Engineer: The site mixes charged side chains with greasy patches across a strand and neighbouring helices, so a binder has to cover nonpolar surface without stranding charges. The target is a RelE/ParE family toxin of a type II toxin-antitoxin system from Burkholderiales, possibly just one domain.

Target sequence: MHTSGPHITTLKRLPRFERDYKSLSSKLQQAVAAAVADLMKHPIPNSRRLHSLRGHRNPKIFTIDVMSNHAYKISFEIDGETAILRRVATHKHIDDAP

Starting nanobody: EVQLQASGGGLVQAGGSLRLSCAASRSISDFFVVGWYRQAPGKQRELVASITRFGMIVYPDSVKGRFAISRDNAENTVYLQMNSLKPEDTAVYYCNTEDEDGRSFWGQGTQVTVSS

The two are predicted to dock like this:
Amino acid sequence: MHTSGPHITTLKRLPRFERDYKSLSSKLQQAVAAAVADLMKHPIPNSRRLHSLRGHRNPKIFTIDVMSNHAYKISFEIDGETAILRRVATHKHIDDAP
Amino acid sequence: EVQLQASGGGLVQAGGSLRLSCAASRSISDFFVVGWYRQAPGKQRELVASITRFGMIVYPDSVKGRFAISRDNAENTVYLQMNSLKPEDTAVYYCNTEDEDGRSFWGQGTQVTVSS
Repeated sequence: MHTSGPHITTLKRLPRFERDYKSLSSKLQQAVAAAVADLMKHPIPNSRRLHSLRGHRNPKIFTIDVMSNHAYKISFEIDGETAILRRVATHKHIDDAP
Repeated sequence: EVQLQASGGGLVQAGGSLRLSCAASRSISDFFVVGWYRQAPGKQRELVASITRFGMIVYPDSVKGRFAISRDNAENTVYLQMNSLKPEDTAVYYCNTEDEDGRSFWGQGTQVTVSS
């Protein structure tokens, strides 16, 4: 049995992520914290729809969904076993400026 | 530069509780993320709880529902309440902070040993 996908044991955050988080409603903040916790599962749950963003290779930028309606996403980089959280925003904002 | 001092470890029977403390030499509320990590022999260091200056709290599944991180800004101290302890929680526990530049600072570890 083998598990594919990243194995995240450490979290880092860009200042932009913390500002984005601060601006969210309490309910969205709870959803974000749950999504971030799911990054540390191996494998990351399929419901989070982990994938890399097209056109972003240096560094590669990945996203996961915050909510089941797919309205909000978290963008992050992976460096070894570290996820570096970049932004949390609407799907369209993440696509435009991850 | 911040200095961190973790304490509160010890030997406890399975099902028991411990409370770890991490005292910081500077205010923890303004510029830092504080986390607790643990490392068992032969294993990689792993996050067990974090709290940011804006209040985001994260737990991995292995401890969710059993561990609770909290902070006391007046005392510049972060706590880890550890309940329903299991032998697999045995590890050296470290507190950690990050500055705005992403640099990590680590305290001395405190040993937690959970016997069956």

Analyst: Every structure and binding outcome here is predicted, and none is measured. Numbering runs sequentially along each chain, without an antibody scheme. Each round mutates the nanobody and compares it with the reference, the best design so far.

Engineer: Would M to Y at position 56, in CDR2, bind less well than the starting design?

Analyst: Yes, far less well by prediction. M56 nestles against the target's R13, F17, Y21 and A33, while the variant has no reliable pose. A rigid ring may not fit where a flexible chain does.

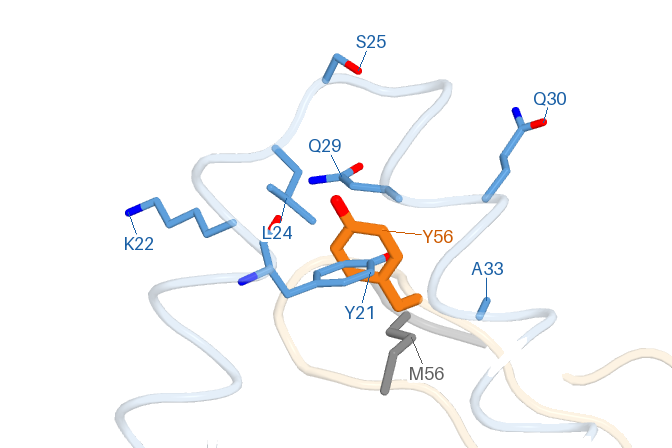
M to Y at position 56, overlaid on the reference pose near target Y21 and A33, with the old side chain gray, the new orange and the target blue. Each close-up shows one of several predicted models, with close polar atoms joined by dashes; the text counts only contacts that most of the models share.

Engineer: Do T to R at position 52, M to L at position 56 and E to Y at position 100 together undermine the reference?

Analyst: Yes, severely in the model. T52 hydrogen-bonds to the target's E18 and lies against its R13, M56 fills the helical patch, and E100 in CDR3 grazes target P15. No convincing complex forms. Arginine might repel R13, but the blame cannot be divided.

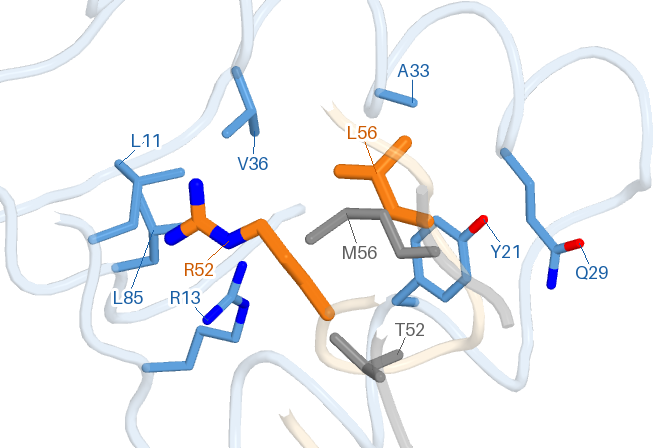
M to L at position 56 and T to R at position 52, overlaid near target R13, Y21 and A33.

Engineer: How does V to N at position 58 affect recognition?

Analyst: Predicted recognition suffers greatly. V58 in CDR2 rests on the target's V36 and A37, and the variant finds no dependable placement. An amide there would probably give up water without gaining hydrogen-bond partners.

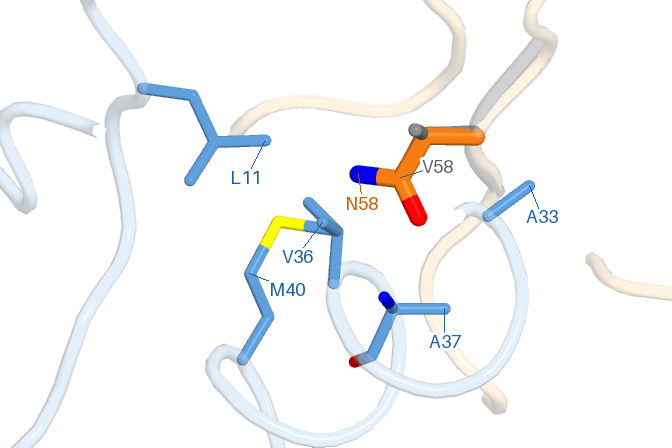
V to N at position 58, overlaid near target V36, A37 and M40.

Engineer: Would M to F at position 56 bind less well?

Analyst: Yes, it is expected to. Methionine's contacts around target F17 and Y21 again give way to an uncertain pose. Phenylalanine lacks tyrosine's hydroxyl, so the ring itself seems to be a problem.

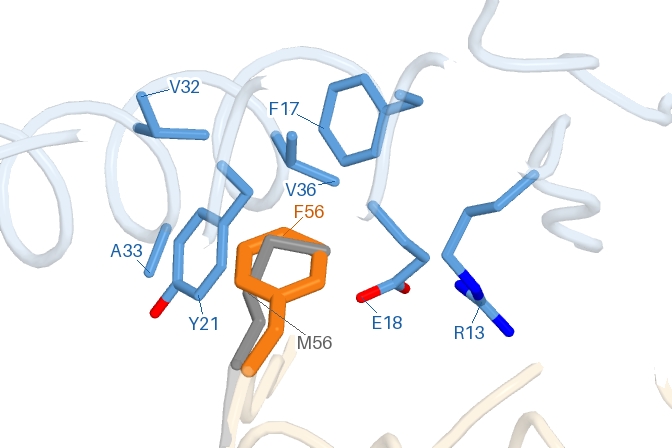
M to F at position 56, near target F17, Y21 and A33.

Engineer: Does S to F at position 104, in CDR3, undermine the reference?

Analyst: No, it brings a large predicted gain and becomes the reference. Serine hardly reaches the target's K12, whereas phenylalanine lies against T10 and K12, probably covering their nonpolar carbons. Target R13 also changes partners, leaving the binder's S50, T52 and M56 for E98, which forms a salt bridge and hydrogen-bonds to its backbone. Framework Q44 picks up target E81.

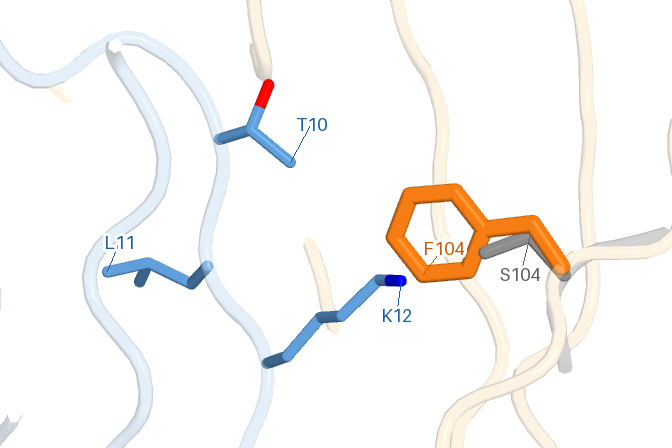
S to F at position 104, near target T10, L11 and K12.

Engineer: What does E to D at position 98, in CDR3, do to recognition?

Analyst: It suffers badly in the prediction. E98 contacts the target's K12 and holds R13 by both side chain and backbone. Aspartate only brushes them, and R13 returns to its earlier partners. The charge is the same, so one carbon of reach appears to matter.

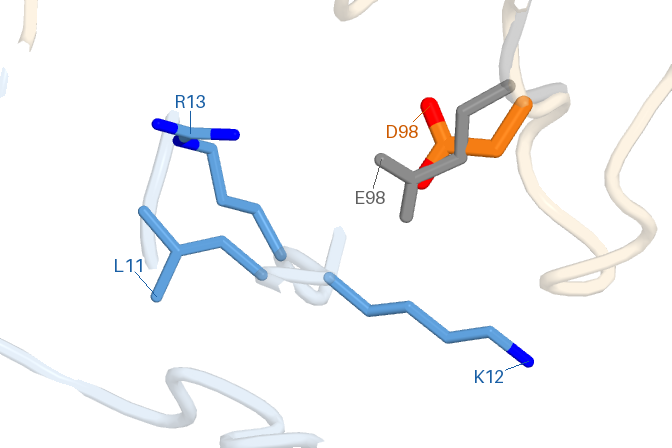
E to D at position 98, near target K12 and R13.

Engineer: Would V to Q at position 33, in CDR1, bind less well?

Analyst: No, about as well by prediction, so the reference stays. Both residues lean on the target's R13. The binder's T52 trades its hold on E18 for contact with R13, F54 gains Y21, and E100 loses P15, changes that seem to balance.

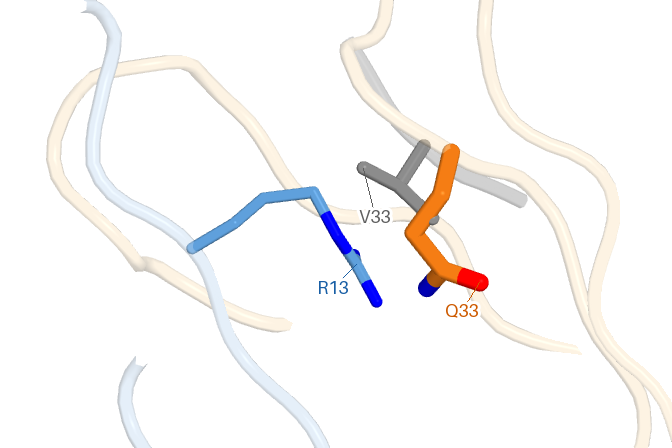
V to Q at position 33, beside target R13.

Engineer: Do E to K at position 98, G to A at position 102 and F to Y at position 104 undermine the reference?

Analyst: Yes, heavily in the model. No credible pose remains to preserve E98's salt bridge, G102's backbone hydrogen bond to target K12, or F104's packing. Lysine facing the target's K12 and R13 is a suspect, but this round cannot isolate it.

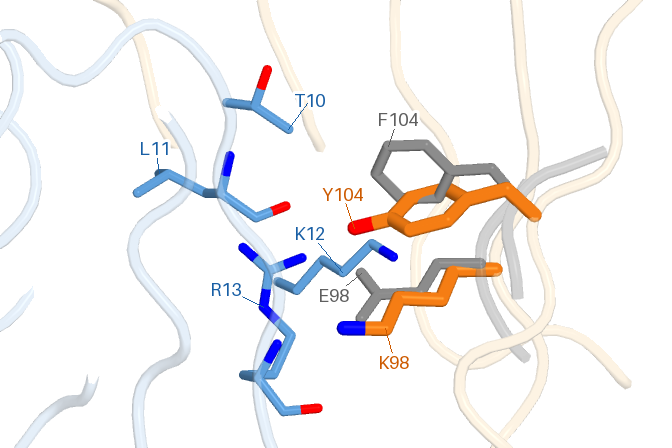
E to K at position 98 and F to Y at position 104, overlaid near target T10, K12 and R13.

Engineer: How is recognition affected by M to L at position 56 alone?

Analyst: Predicted recognition improves, and this is the new reference. Leucine keeps the target's F17, Y21 and A33 but drops V36, and the binder's Q44 leaves E81. Those contacts do not explain the gain, though leucine has less flexibility to lose on binding.

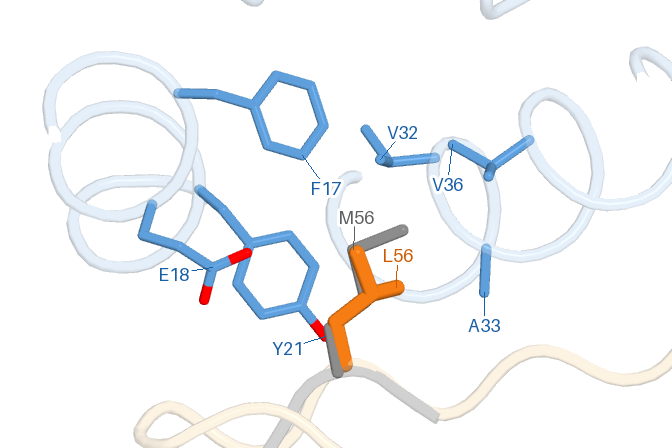
M to L at position 56, near target F17, Y21, A33 and V36.

Engineer: Would F to I at position 32, V to S at position 33 and T to S at position 52 bind less well?

Analyst: No, they are predicted to bind better, and all three carry forward. I32 in CDR1 keeps the target's R13, P15 and E18, S33 keeps R13, and S52 keeps the hydrogen bond to E18. The backbones of binder R53 and F54 now bond to E18 too, and framework Y37 bonds to the backbone of target L11, while V58 and P60 lose A37 and M40. Smaller side chains may let the loops settle, but no single mutation earns the credit.

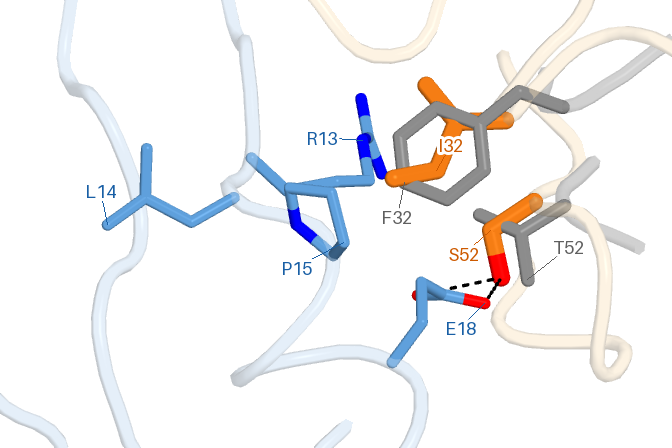
F to I at position 32 and T to S at position 52, near target R13, P15 and E18.

Engineer: Do F to L at position 54, G to P at position 55 and L to T at position 56 undermine that design?

Analyst: Yes, the modelled loss is large. In the reference, F54 contacts the target's E18 and K22, G55 skims Y21, and L56 sits in the hydrophobic patch. The variant cannot be placed with confidence. Proline could distort CDR2, and the other two remove nonpolar surface.

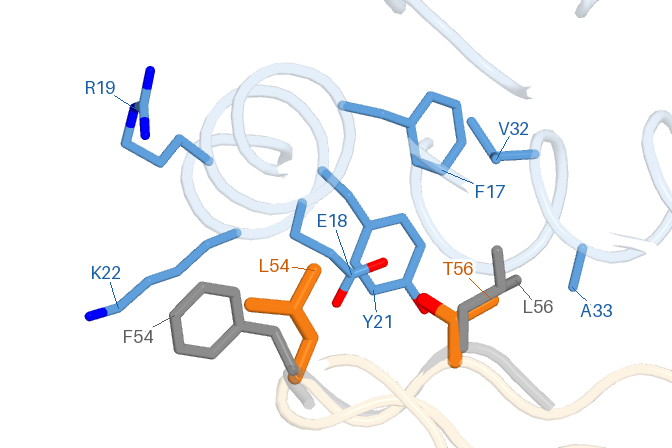
L to T at position 56 and F to L at position 54, overlaid near target F17, E18, Y21 and K22.

Engineer: What about recognition with G to F at position 55?

Analyst: It looks essentially the same in the model, and glycine stays. Either residue scarcely meets the target's Y21, so the ring probably points away.

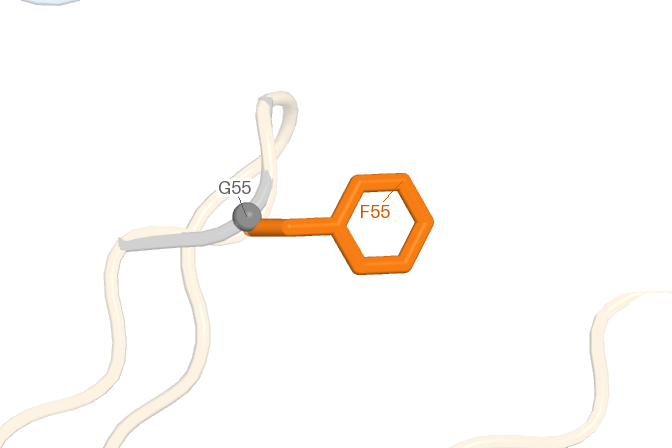
G to F at position 55, with no target residue close enough to draw.

Engineer: Would I to E at position 57, in CDR2, bind less well?

Analyst: No, about as well by prediction, and isoleucine stays. Both only graze the target's A33, so the charge can presumably remain in water.

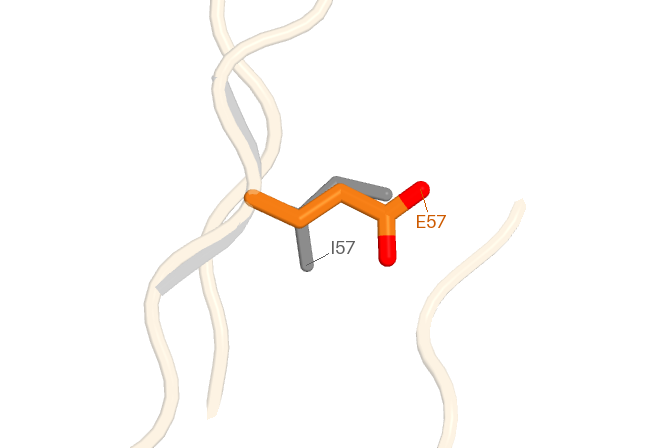
I to E at position 57, with no target residue near enough to show.

Engineer: Do I to Y at position 32, I to M at position 57 and E to Q at position 100 undermine the reference?

Analyst: Yes, predicted binding weakens. Y32 keeps isoleucine's partners and M57 stays peripheral, but Q100 slips away from target P15. Although F54 gains Y21, S33 loses R13, and the hydrogen bonds from Y37 to target L11 and S52 to target E18 disappear. Tyrosine's bulk may shift the loops, but it is not tested alone.

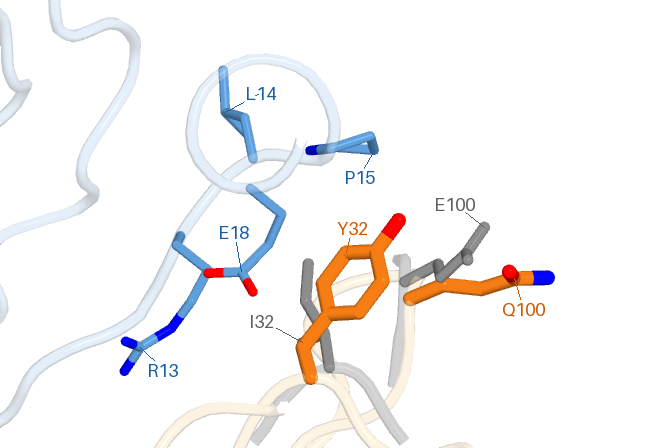
I to Y at position 32 and E to Q at position 100, near target R13, P15 and E18.

Engineer: How does S to L at position 50, in CDR2, affect recognition?

Analyst: Predicted recognition is essentially unchanged, so serine stays. Leucine reaches the target's L11 and R13, which serine only brushes. V58 and P60 regain A37 and M40, while framework D61 loses packing with target K41. More contact need not mean a better design.

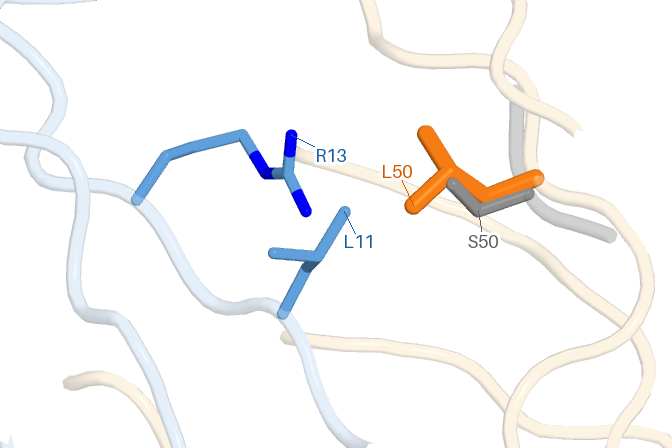
S to L at position 50, beside target L11 and R13.

Engineer: Would E to K at position 98 alone bind less well?

Analyst: Yes, far less well in the prediction, with no trustworthy pose. It replaces the salt-bridge partner of target R13 with a positive charge, right beside target K12. With the aspartate result, that suggests both charge and length matter.

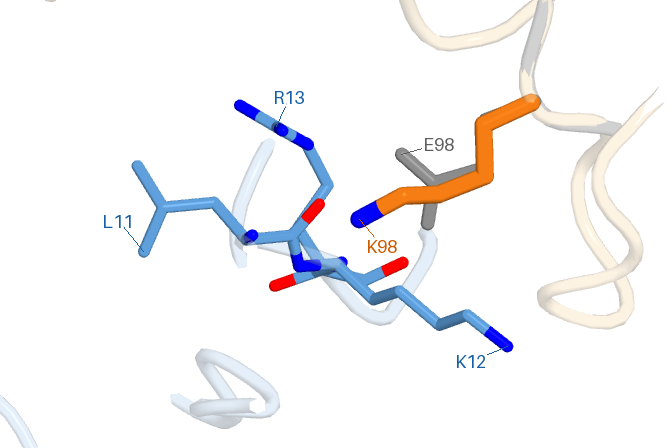
E to K at position 98, overlaid near target K12 and R13.

Engineer: Do I to P at position 32, F to W at position 54 and I to L at position 57 undermine the reference?

Analyst: Yes, greatly in the model. P32 loses the target's R13 and P15 and hardly meets E18. W54 adds Y21 but lacks the backbone bond to E18, and L57 stays peripheral. The binder's Y37 and R53 lose their hydrogen bonds, and E100 leaves P15. Proline or the larger ring could be displacing the loops.

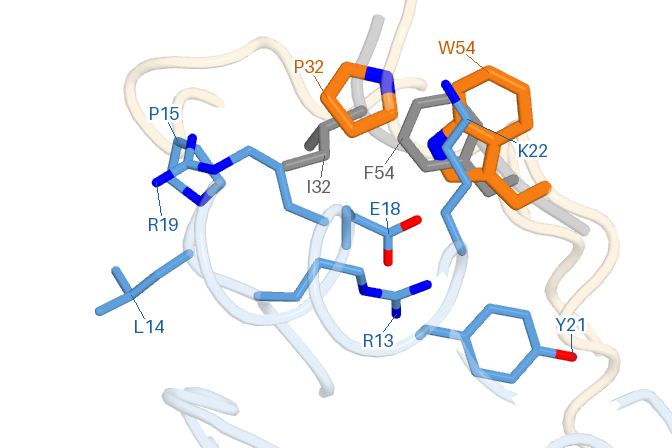
F to W at position 54 and I to P at position 32, near target R13, P15, E18 and Y21.

Engineer: What happens to recognition with L to M at position 56?

Analyst: It looks essentially the same by prediction, and leucine stays. Methionine adds target V36 to F17, Y21 and A33. V58 and P60 regain A37 and M40, while D61 loses packing with K41. Leucine's earlier advantage may therefore depend on its surroundings.

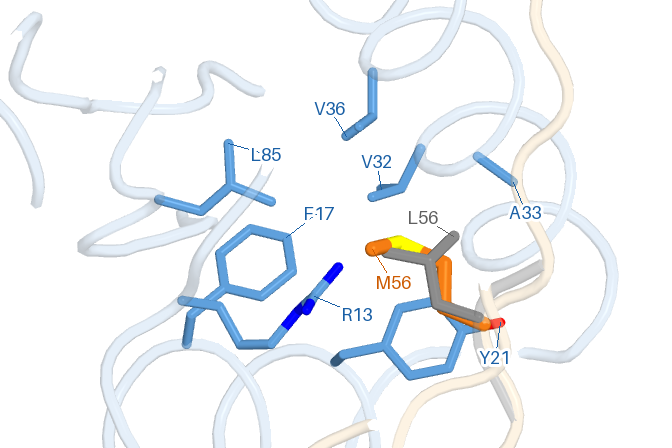
L to M at position 56, near target F17, Y21, A33 and V36.

Engineer: Which design comes out best, and what does this target want?

Analyst: The best carries I32, S33, S52, L56 and F104, and is predicted to bind far better than the start.

Final sequence: EVQLQASGGGLVQAGGSLRLSCAASRSISDFISVGWYRQAPGKQRELVASISRFGLIVYPDSVKGRFAISRDNAENTVYLQMNSLKPEDTAVYYCNTEDEDGRFFWGQGTQVTVSS

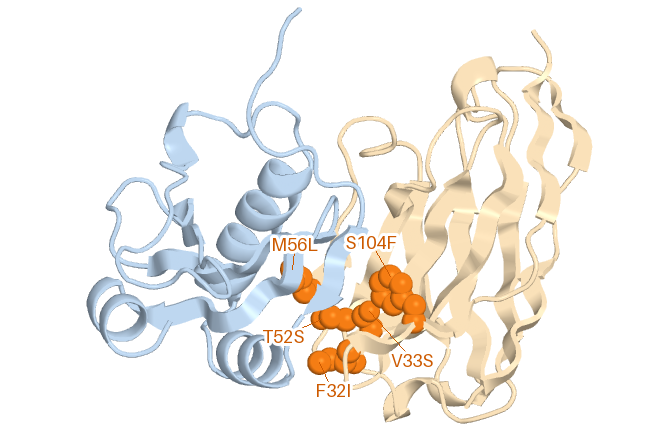
The final complex, with the target pale blue, the binder pale orange and the changed side chains as orange spheres.

Analyst: Along the target's strand, the predictions favor glutamate at binder position 98 to reach R13, and phenylalanine at 104 over T10 and K12. On the helices, they favor leucine or methionine at 56 against F17, Y21 and A33, and nonpolar valine at 58 against V36. As a group, compact residues at 32, 33 and 52 suit the hydrogen bonds around target E18. Framework Y37, L47 and D61 complete the modelled interface, while 50, 55 and 57 tolerate the single changes tried. The predictions argue against rings at 56, asparagine at 58, and a shorter or positive side chain at 98. Prolines at 32 and 55 remain suspect, though each appears only alongside other mutations.